# Side-chain changes in a minibinder for a bacterial SCP2 domain

The target was an SCP2 sterol-binding domain-containing protein from an Acidimicrobiia bacterium, and the sequence used may represent just one domain.

Target sequence: MANVELGLQFQVTETGGDDVAYYLNIGGGAAEMAPGELDGADVTVTNDYETAVAVSKGDLNTQMAFMQGKLKVSGNMAKLMMHQAVINEFASAVSAMDTEF

Starting binder, a 68-residue minibinder with two helices: SSDSLLNNISALKLARISAVIGAQIAKVAKRADDDDDGSGDRRRETERRIRRILKRNARILNDVLRRQ

Backbone model:
């Protein structure tokens, strides 16, 4: 994985206010995260506020939330799988940081 | 099939990332909506907090990329 190219769009819905959109764009050896919409995102993830909190706390299993339609992942899954090492390590790192508020 | 894609470990890990970062953002957005007095100061502060959250997580990801 010498050169990672991956665009990820995230949508947080049903916040009680405006939906929150942000994106993650990896290219050129660096990553950018910012509010808003990413043109040409490879994969889009959508979840509502309550689901995000419940899963983050461990009150709702991620697989179960996905099966219930509370978490939706769509787009270029093959490209996502090509970069699974980065995704796995990022998931571990953000989960560890969340416990250190 | 859609079921095999749903069982993809990478997709589940991405969903976990979304939940963790989404919860951080949602707490800020939820609090702002509850406290909104209509002045716009709360909205600007909320946007700054969201940007800080995203900047912190981007630093984490850049560290991950350097280790690849």
């Amino acid at each position: 994985m010498a050169n990672v190219e991956l665009g990820l769009q995230f949508q947080v819905t049903e916040t009680g206010g405006d939906d929150v959109a942000y994106y993650l764009n990896i290219g050129g050896g660096a990553a950018e995260m910012a509010p808003g919409e990413l043109d040409g995102a490879d994969v889009t993830v959508t979840n509502d506020y309550e689901t995000a909190v419940a899963v983050s706390k461990g009150d709702l299993n991620t697989q179960m939330a996905f099966m219930q339609g509370k978490l939706k992942v769509s787009g270029n899954m093959a490209k996502l799988m090509m970069h699974q090492a980065v995704i796995n390590e990022f998931a571990s790192a953000v989960s560890a940081m969340d416990t250190e508020f | 099939s859609s079921d095999s894609l749903l069982n993809n470990i990478s997709a589940l890990k991405l969903a976990r990332i979304s939940a963790v970062i989404g919860a951080q953002i949602a707490k800020v957005a939820k609090r702002a909506d509850d406290d909104d007095d209509g002045s716009g100061d709360r909205r600007r502060e909320t946007e700054r907090r969201i940007r800080r959250i995203l900047k912190r997580n981007a630093r984490i990801l850049n560290d991950v990329l350097r280790r690849q």

The site combined hydrophobic side chains from the target's strands (F10, Y22, M33, V45) and helices (A52, V55, F90, V94), with polar groups such as N47 and S95 among them. All structures and binding effects here are computed estimates that only experiments could confirm.

Mutations always refer to the binder. Each mutant was compared with the baseline, the best design up to that point.

## 1. L6V and D33V

In the computational screen, L6V with D33V was predicted to leave binding about unchanged. On the binder's first helix, L6 had only grazed target F66, and valine grazed Q63 instead. V33 settled against the target's loop residue G16. Both positions appeared peripheral, and the baseline stayed.

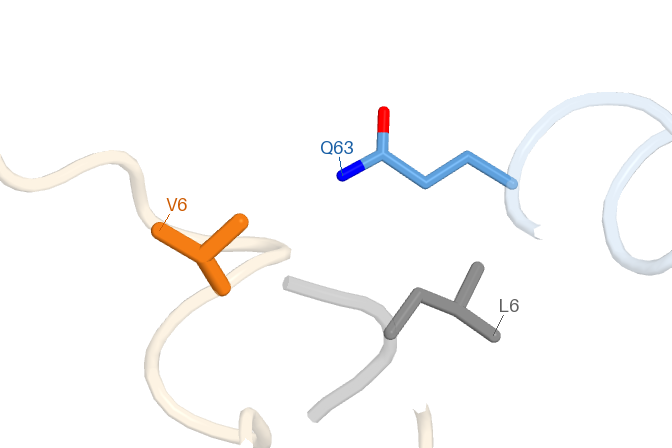
L6V near target Q63, with the old binder laid onto the new pose, the old side chain in gray, the new in orange and target residues in blue. In every panel, a dashed line is a polar contact in that particular model; the text follows the consensus of the predictions, so the two can differ.

## 2. S18A, K30R and L61A

With S18A, K30R and L61A introduced, binding was expected to increase over the baseline. A18 gave up serine's hydrogen bond to target N47 but still packed against F10 and V45, nonpolar neighbors that suit a methyl group. R30 added a hydrogen bond to target Y49. On the second helix, A61 kept target F90 but lost L24, I26 and A31. No single mutation could be credited, and all three entered the baseline.

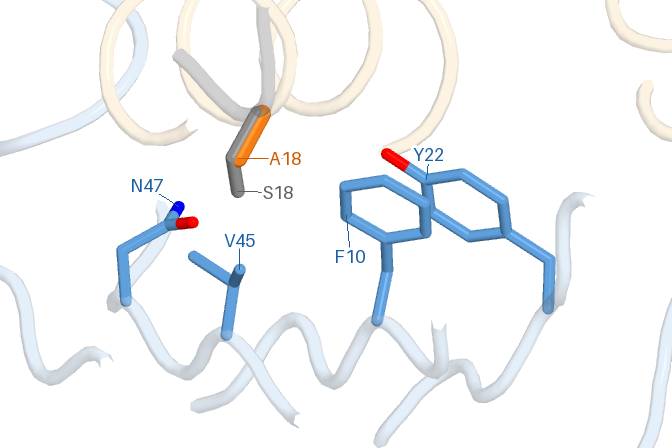
S18A among target F10, Y22, V45 and N47.

## 3. I25V

With I25V in place, predicted binding was stronger than the baseline's. Valine, a carbon shorter, kept its contact with target V20 but left Y22, which now formed a hydrogen bond with the backbone of binder G22. Binder A26 also reached target V12, and binder K27 bonded to the backbone of target E100. Less bulk may have let the helix seat better. I25V was carried forward.

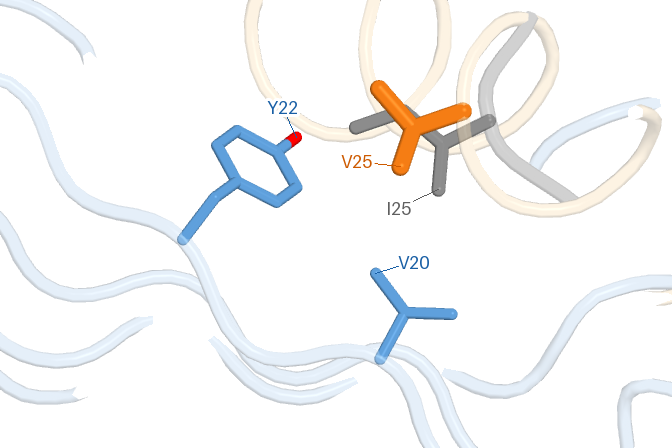
I25V beside target V20 and Y22.

## 4. K13Q

K13Q was predicted to make little difference to binding. Neutral glutamine kept lysine's packing against target A91 and added N88, while binder R16 lost its hydrogen bond to the target's V55 backbone. A positive charge seemed unnecessary at position 13. The baseline was retained.

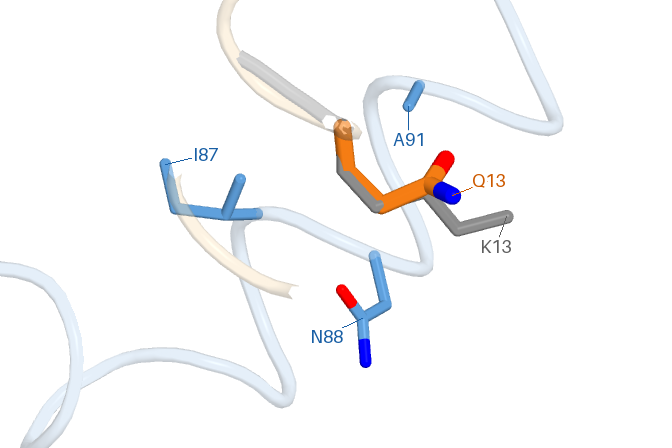
K13Q near target I87, N88 and A91.

## 5. K13R, A19K and L65F

For the mutant carrying K13R, A19K and L65F, binding was expected to fall far below the baseline. R13 hydrogen-bonded to target Q84 and N88, but K19 lost alanine's contact with target A52. F65 kept target V4 and I26 while losing A30, A31 and V86, and binder R16 lost its bonds to target V55 and S95. A buried lysine charge or a rigid ring in leucine's place could each have been costly. The mutant was discarded.

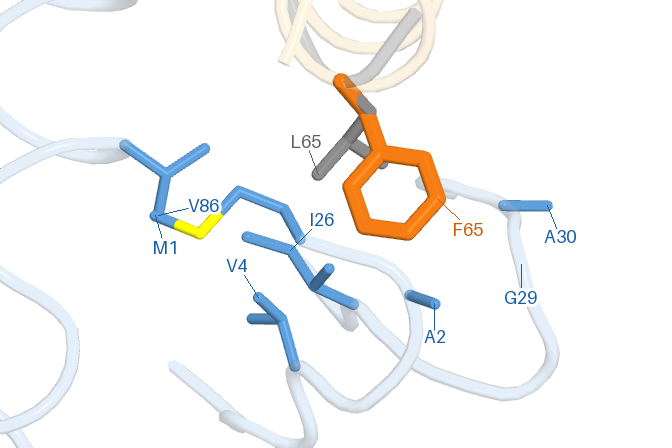
L65F with target M1, A2, V4, I26, G29, A30 and V86.

## 6. S10F, R16W and I50Y

With S10F, R16W and I50Y in place, modelled binding was much weaker. F10 of the binder shifted from target L80 to Q84. W16 kept a hydrogen bond to target S95 but lost arginine's bonds to the V55 and S56 backbone, and Y50 bonded to the target's A21 backbone. The new contacts did not explain the decline, though three aromatic rings may have crowded the interface. The baseline stood.

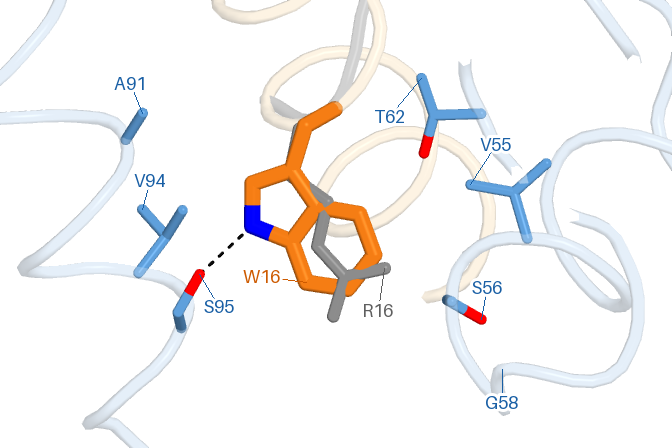
R16W with target V55, S56, G58, T62, A91, V94 and S95.

## 7. A19Q, V25L and D33S

The screen predicted that A19Q, V25L and D33S together would weaken binding. Q19 added hydrogen bonds to target N47 and the A52 backbone, while S33 only brushed the target's G16–G17 loop. L25 regained target Y22, and binder A26 lost target V12, partly reversing the effects of I25V. Extra bulk at position 25 was therefore a plausible cause. None was kept.

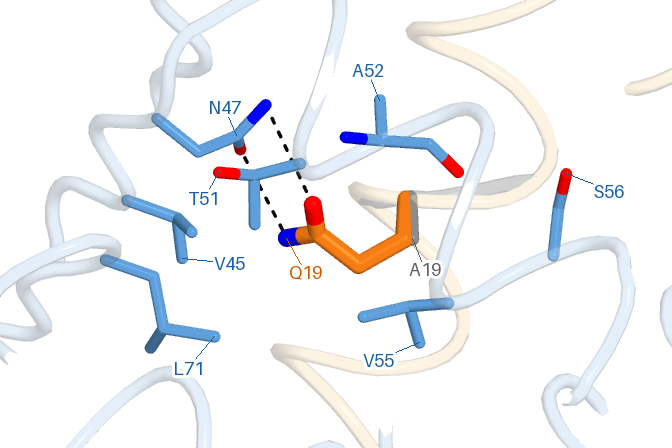
A19Q among target V45, N47, T51, A52, V55, S56 and L71.

## 8. K13N

Once K13N was introduced, binding was expected to stay level with the baseline. Asparagine still packed against target A91 and added a hydrogen bond to N88, while binder R16 again lost its bond to the target's V55 backbone. Like glutamine, this amide was tolerated without evident benefit, and lysine stayed.

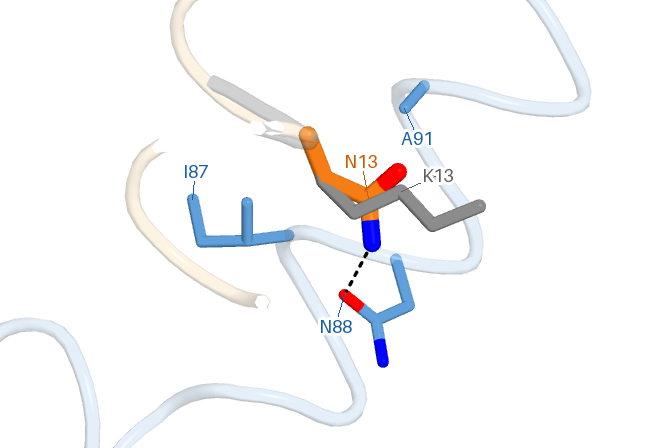
K13N near target I87, N88 and A91.

## 9. K27E and L54Q

With K27E and L54Q, predicted binding was weaker than the baseline's. E27 traded lysine's contacts with target E100 and F101 for a hydrogen bond to Y49. On the second helix, L54 had covered target Y22, M33, A34 and P35, whereas glutamine held only M33 and A34. A polar amide on this hydrophobic patch, or the charge reversal near acidic E100, might have been responsible. The baseline was kept.

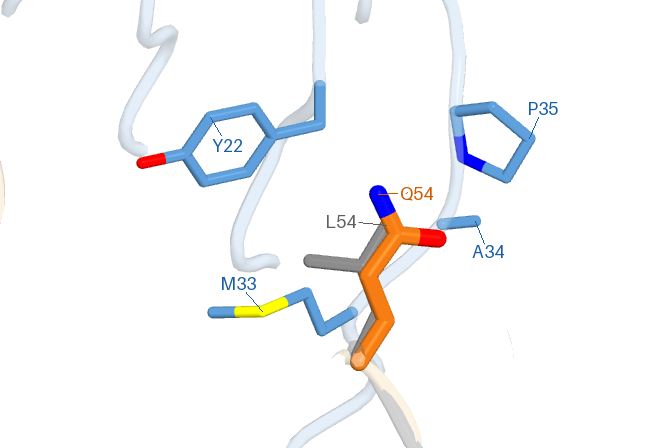
L54Q against target Y22, M33, A34 and P35.

## 10. A26G and K27R

A26G with K27R was predicted to strengthen binding. Glycine gave up alanine's packing against target V12 and Y49, and R27 lay against Y49 instead of E100 and F101. Binder A29, I50 and N57 gained contacts with target T15, V20 and M33, respectively. Removing a methyl group may have allowed a closer approach, and arginine's flat guanidinium suits an aromatic neighbor, but the effects were not separated. Both joined the baseline.

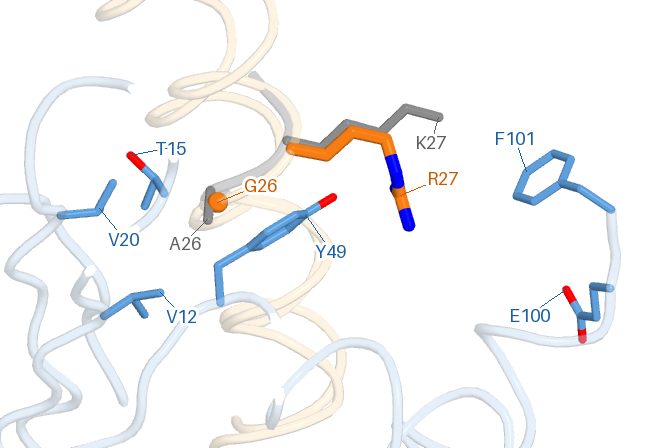
K27R and A26G with target V12, T15, V20, Y49, E100 and F101.

## 11. A19G

For the A19G mutant, binding was expected to match the baseline. Glycine lost most of alanine's packing against target A52 and V55, but binder A15 gained target T62 and F66, and binder V20 gained target S56. These neighbors may have compensated for the missing methyl group. Alanine was retained.

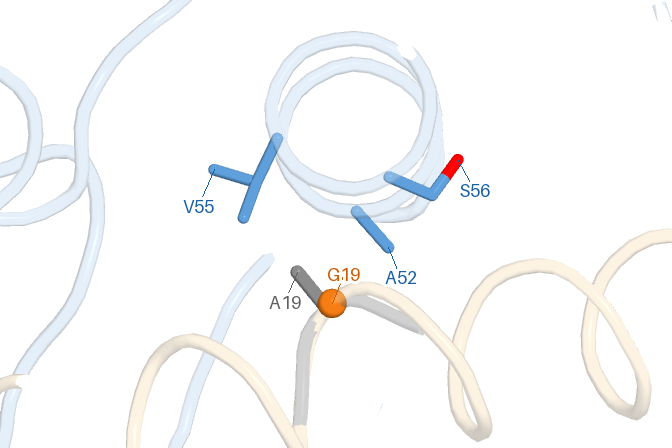
A19G facing target A52, V55 and S56.

## 12. A19Q, V20E and I60H

With A19Q, V20E and I60H in place, modelled binding was about the same. Q19 again hydrogen-bonded to target N47, E20 kept target V94 but lost D98, and H60 kept target F90 while exchanging M97 for A93. Binder R16 lost its bonds to target V55 and S95, so these were apparently dispensable here. The result also suggested that A19Q alone did not account for the decline in mutant 7. The baseline stood.

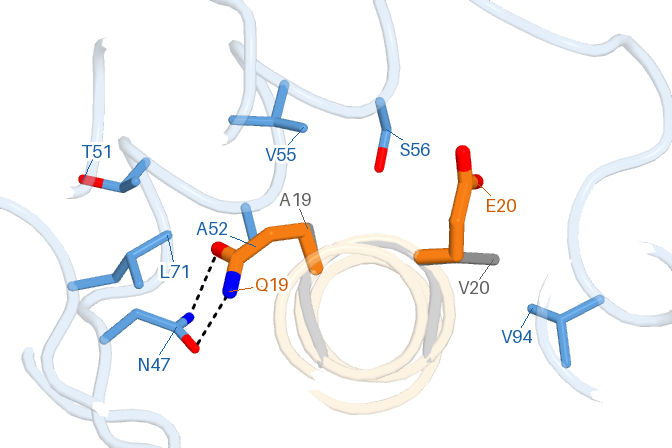
A19Q and V20E with target N47, T51, A52, V55, S56, L71 and V94.

## 13. A19I and D33M

The screen predicted essentially unchanged binding for A19I with D33M. I19 added target T51 and L71 to alanine's contacts, and M33 of the binder lay on target G16 and G17 as aspartate had. Binder A23 lost target V53. Position 19 evidently had room for a larger nonpolar group, but neither mutation was adopted.

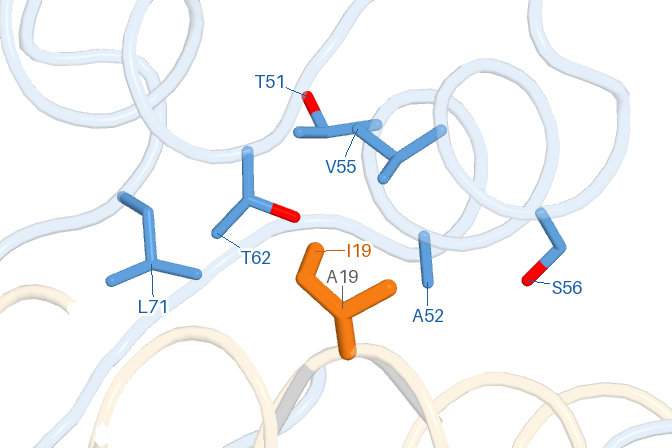
A19I among target T51, A52, V55, S56, T62 and L71.

## 14. A18L, I21F and N57V

Once A18L, I21F and N57V were combined, binding was expected to drop sharply. L18 kept target F10 but lost V45. F21 left target Y22, M33 and F90 for V94 and M97, while V57 added F90. Binder L14 also lost target F10 and V43. The larger side chains at 18 and 21 may have pushed the first helix away from the target's strands. The mutant was discarded.

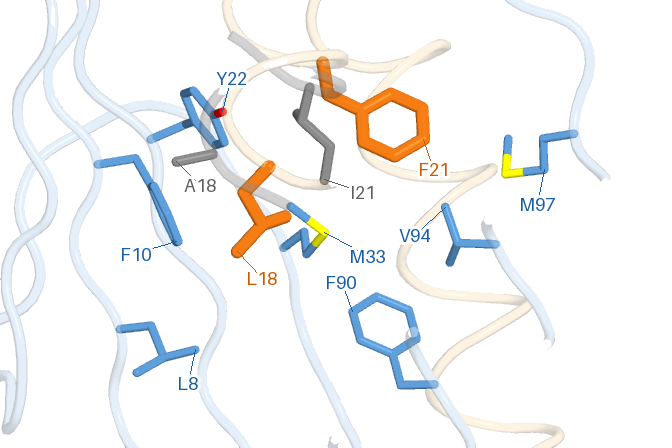
A18L and I21F with target L8, F10, Y22, M33, F90, V94 and M97.

## 15. I9P and I21V

With I9P and I21V, predicted binding stayed close to the baseline. Position 9 had no consistent target contact before or after, which may explain the tolerance of helix-breaking proline. V21 kept target Y22 but lost M33 and F90, while binder L5 and L6 gained contacts. A smaller aliphatic residue seemed acceptable at 21, and the baseline remained.

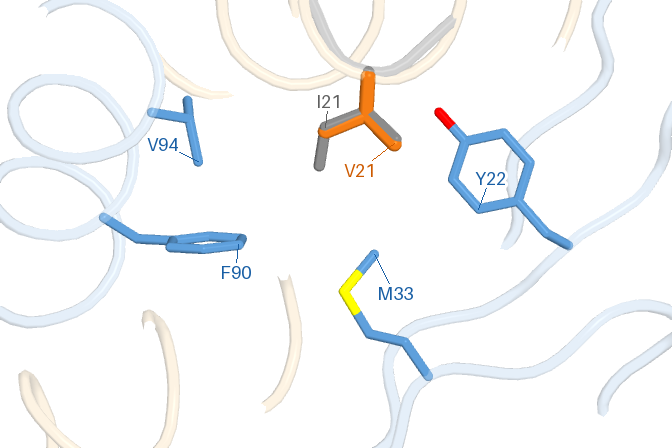
I21V near target Y22, M33, F90 and V94.

## 16. R16E, I21F and N57T

R16E, I21F and N57T were predicted to weaken binding greatly. E16 lost arginine's bonds to target V55 and S95 and rested against T62; a carboxylate cannot donate a hydrogen bond to a backbone carbonyl. F21 kept isoleucine's partners and added target V94, and T57 added target F90. Since mutant 12 had tolerated losing the R16 bonds, the negative charge or crowding by F21 seemed likelier causes. None was carried forward.

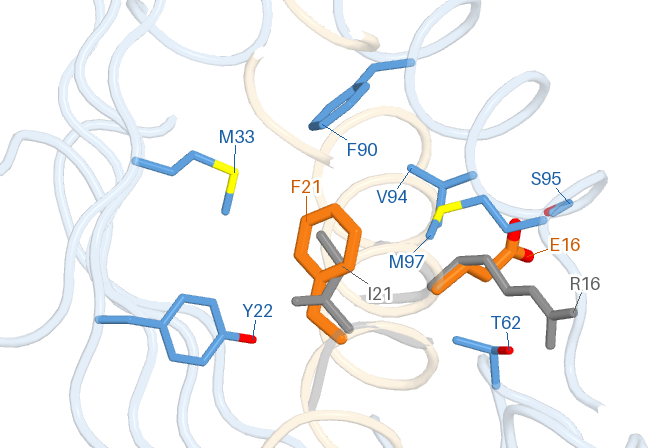
I21F and R16E with target Y22, M33, T62, F90, V94, S95 and M97.

## 17. L14V, A18V and R30E

For the mutant with L14V, A18V and R30E, binding was expected to decrease. L14 had reached target L8, F10, V43, V45 and L80, but the shorter valine held only the last two. V18 exchanged target V45 for A52 and L71, and E30 lost arginine's bond to the target's T15 backbone. An underfilled pocket at 14 was one plausible cause, and added bulk at 18 another. The baseline was kept.

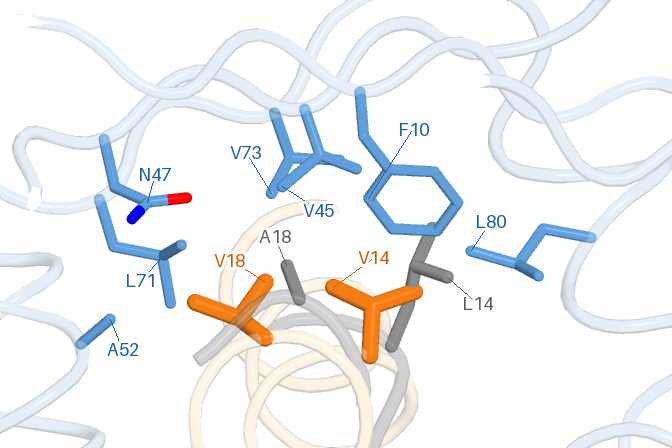
L14V and A18V among target F10, V45, N47, A52, L71, V73 and L80.

## 18. A15G

With A15G in place, modelled binding resembled the baseline's. Alanine had packed against target L71, whereas glycine only skimmed T62, F66 and L71. Binder K13 gained target N88, and binder L14 lost target V43. The methyl group seemed to contribute little, and the baseline stayed.

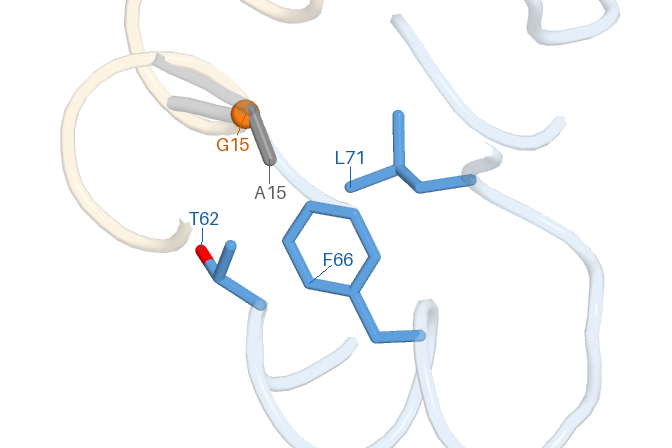
A15G near target T62, F66 and L71.

## The final design

The best design was mutant 10, carrying S18A, I25V, A26G, K27R, K30R and L61A. It was predicted to bind far better than the starting binder, with a confidently modelled interface.

Final sequence: SSDSLLNNISALKLARIAAVIGAQVGRVARRADDDDDGSGDRRRETERRIRRILKRNARIANDVLRRQ

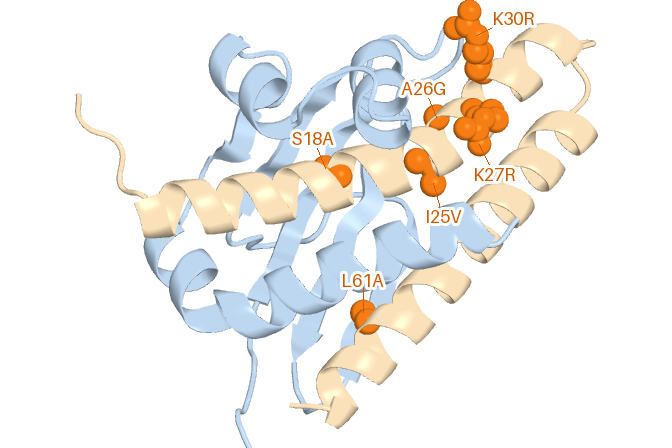
The final complex, with the target in pale blue, the binder in pale orange and side chains that differ from the start as orange spheres.

## What the predictions favor

The predictions favored a hydrophobic interface with closely matched side-chain sizes. On the binder's first helix, this meant leucine at 14 in the pocket around target F10 and V45, alanine at 18, and isoleucine or valine at 21 by target Y22. Valine at 25 was the only gain isolated to one mutation. Glycine at 26 and arginines at 27 and 30, near target Y49, came with improved mutants, and arginine remained the safest choice at 16.

On the second helix, the favored design kept leucine at 54 over target Y22 and M33 and leucine at 65 by target I26 and V86, with alanine at 61 against target F90. Binder positions 6, 9, 13, 15, 19 and 33 accepted at least some substitutions.

The changes to avoid, although all were seen only in combinations, were tryptophan or glutamate at 16, larger residues at 18, 21 or 25, lysine at 19, acidic residues at 27 or 30, and replacing the leucines at 14, 54 or 65. Added hydrogen bonds did not reliably improve predicted binding, and fit appeared to matter more.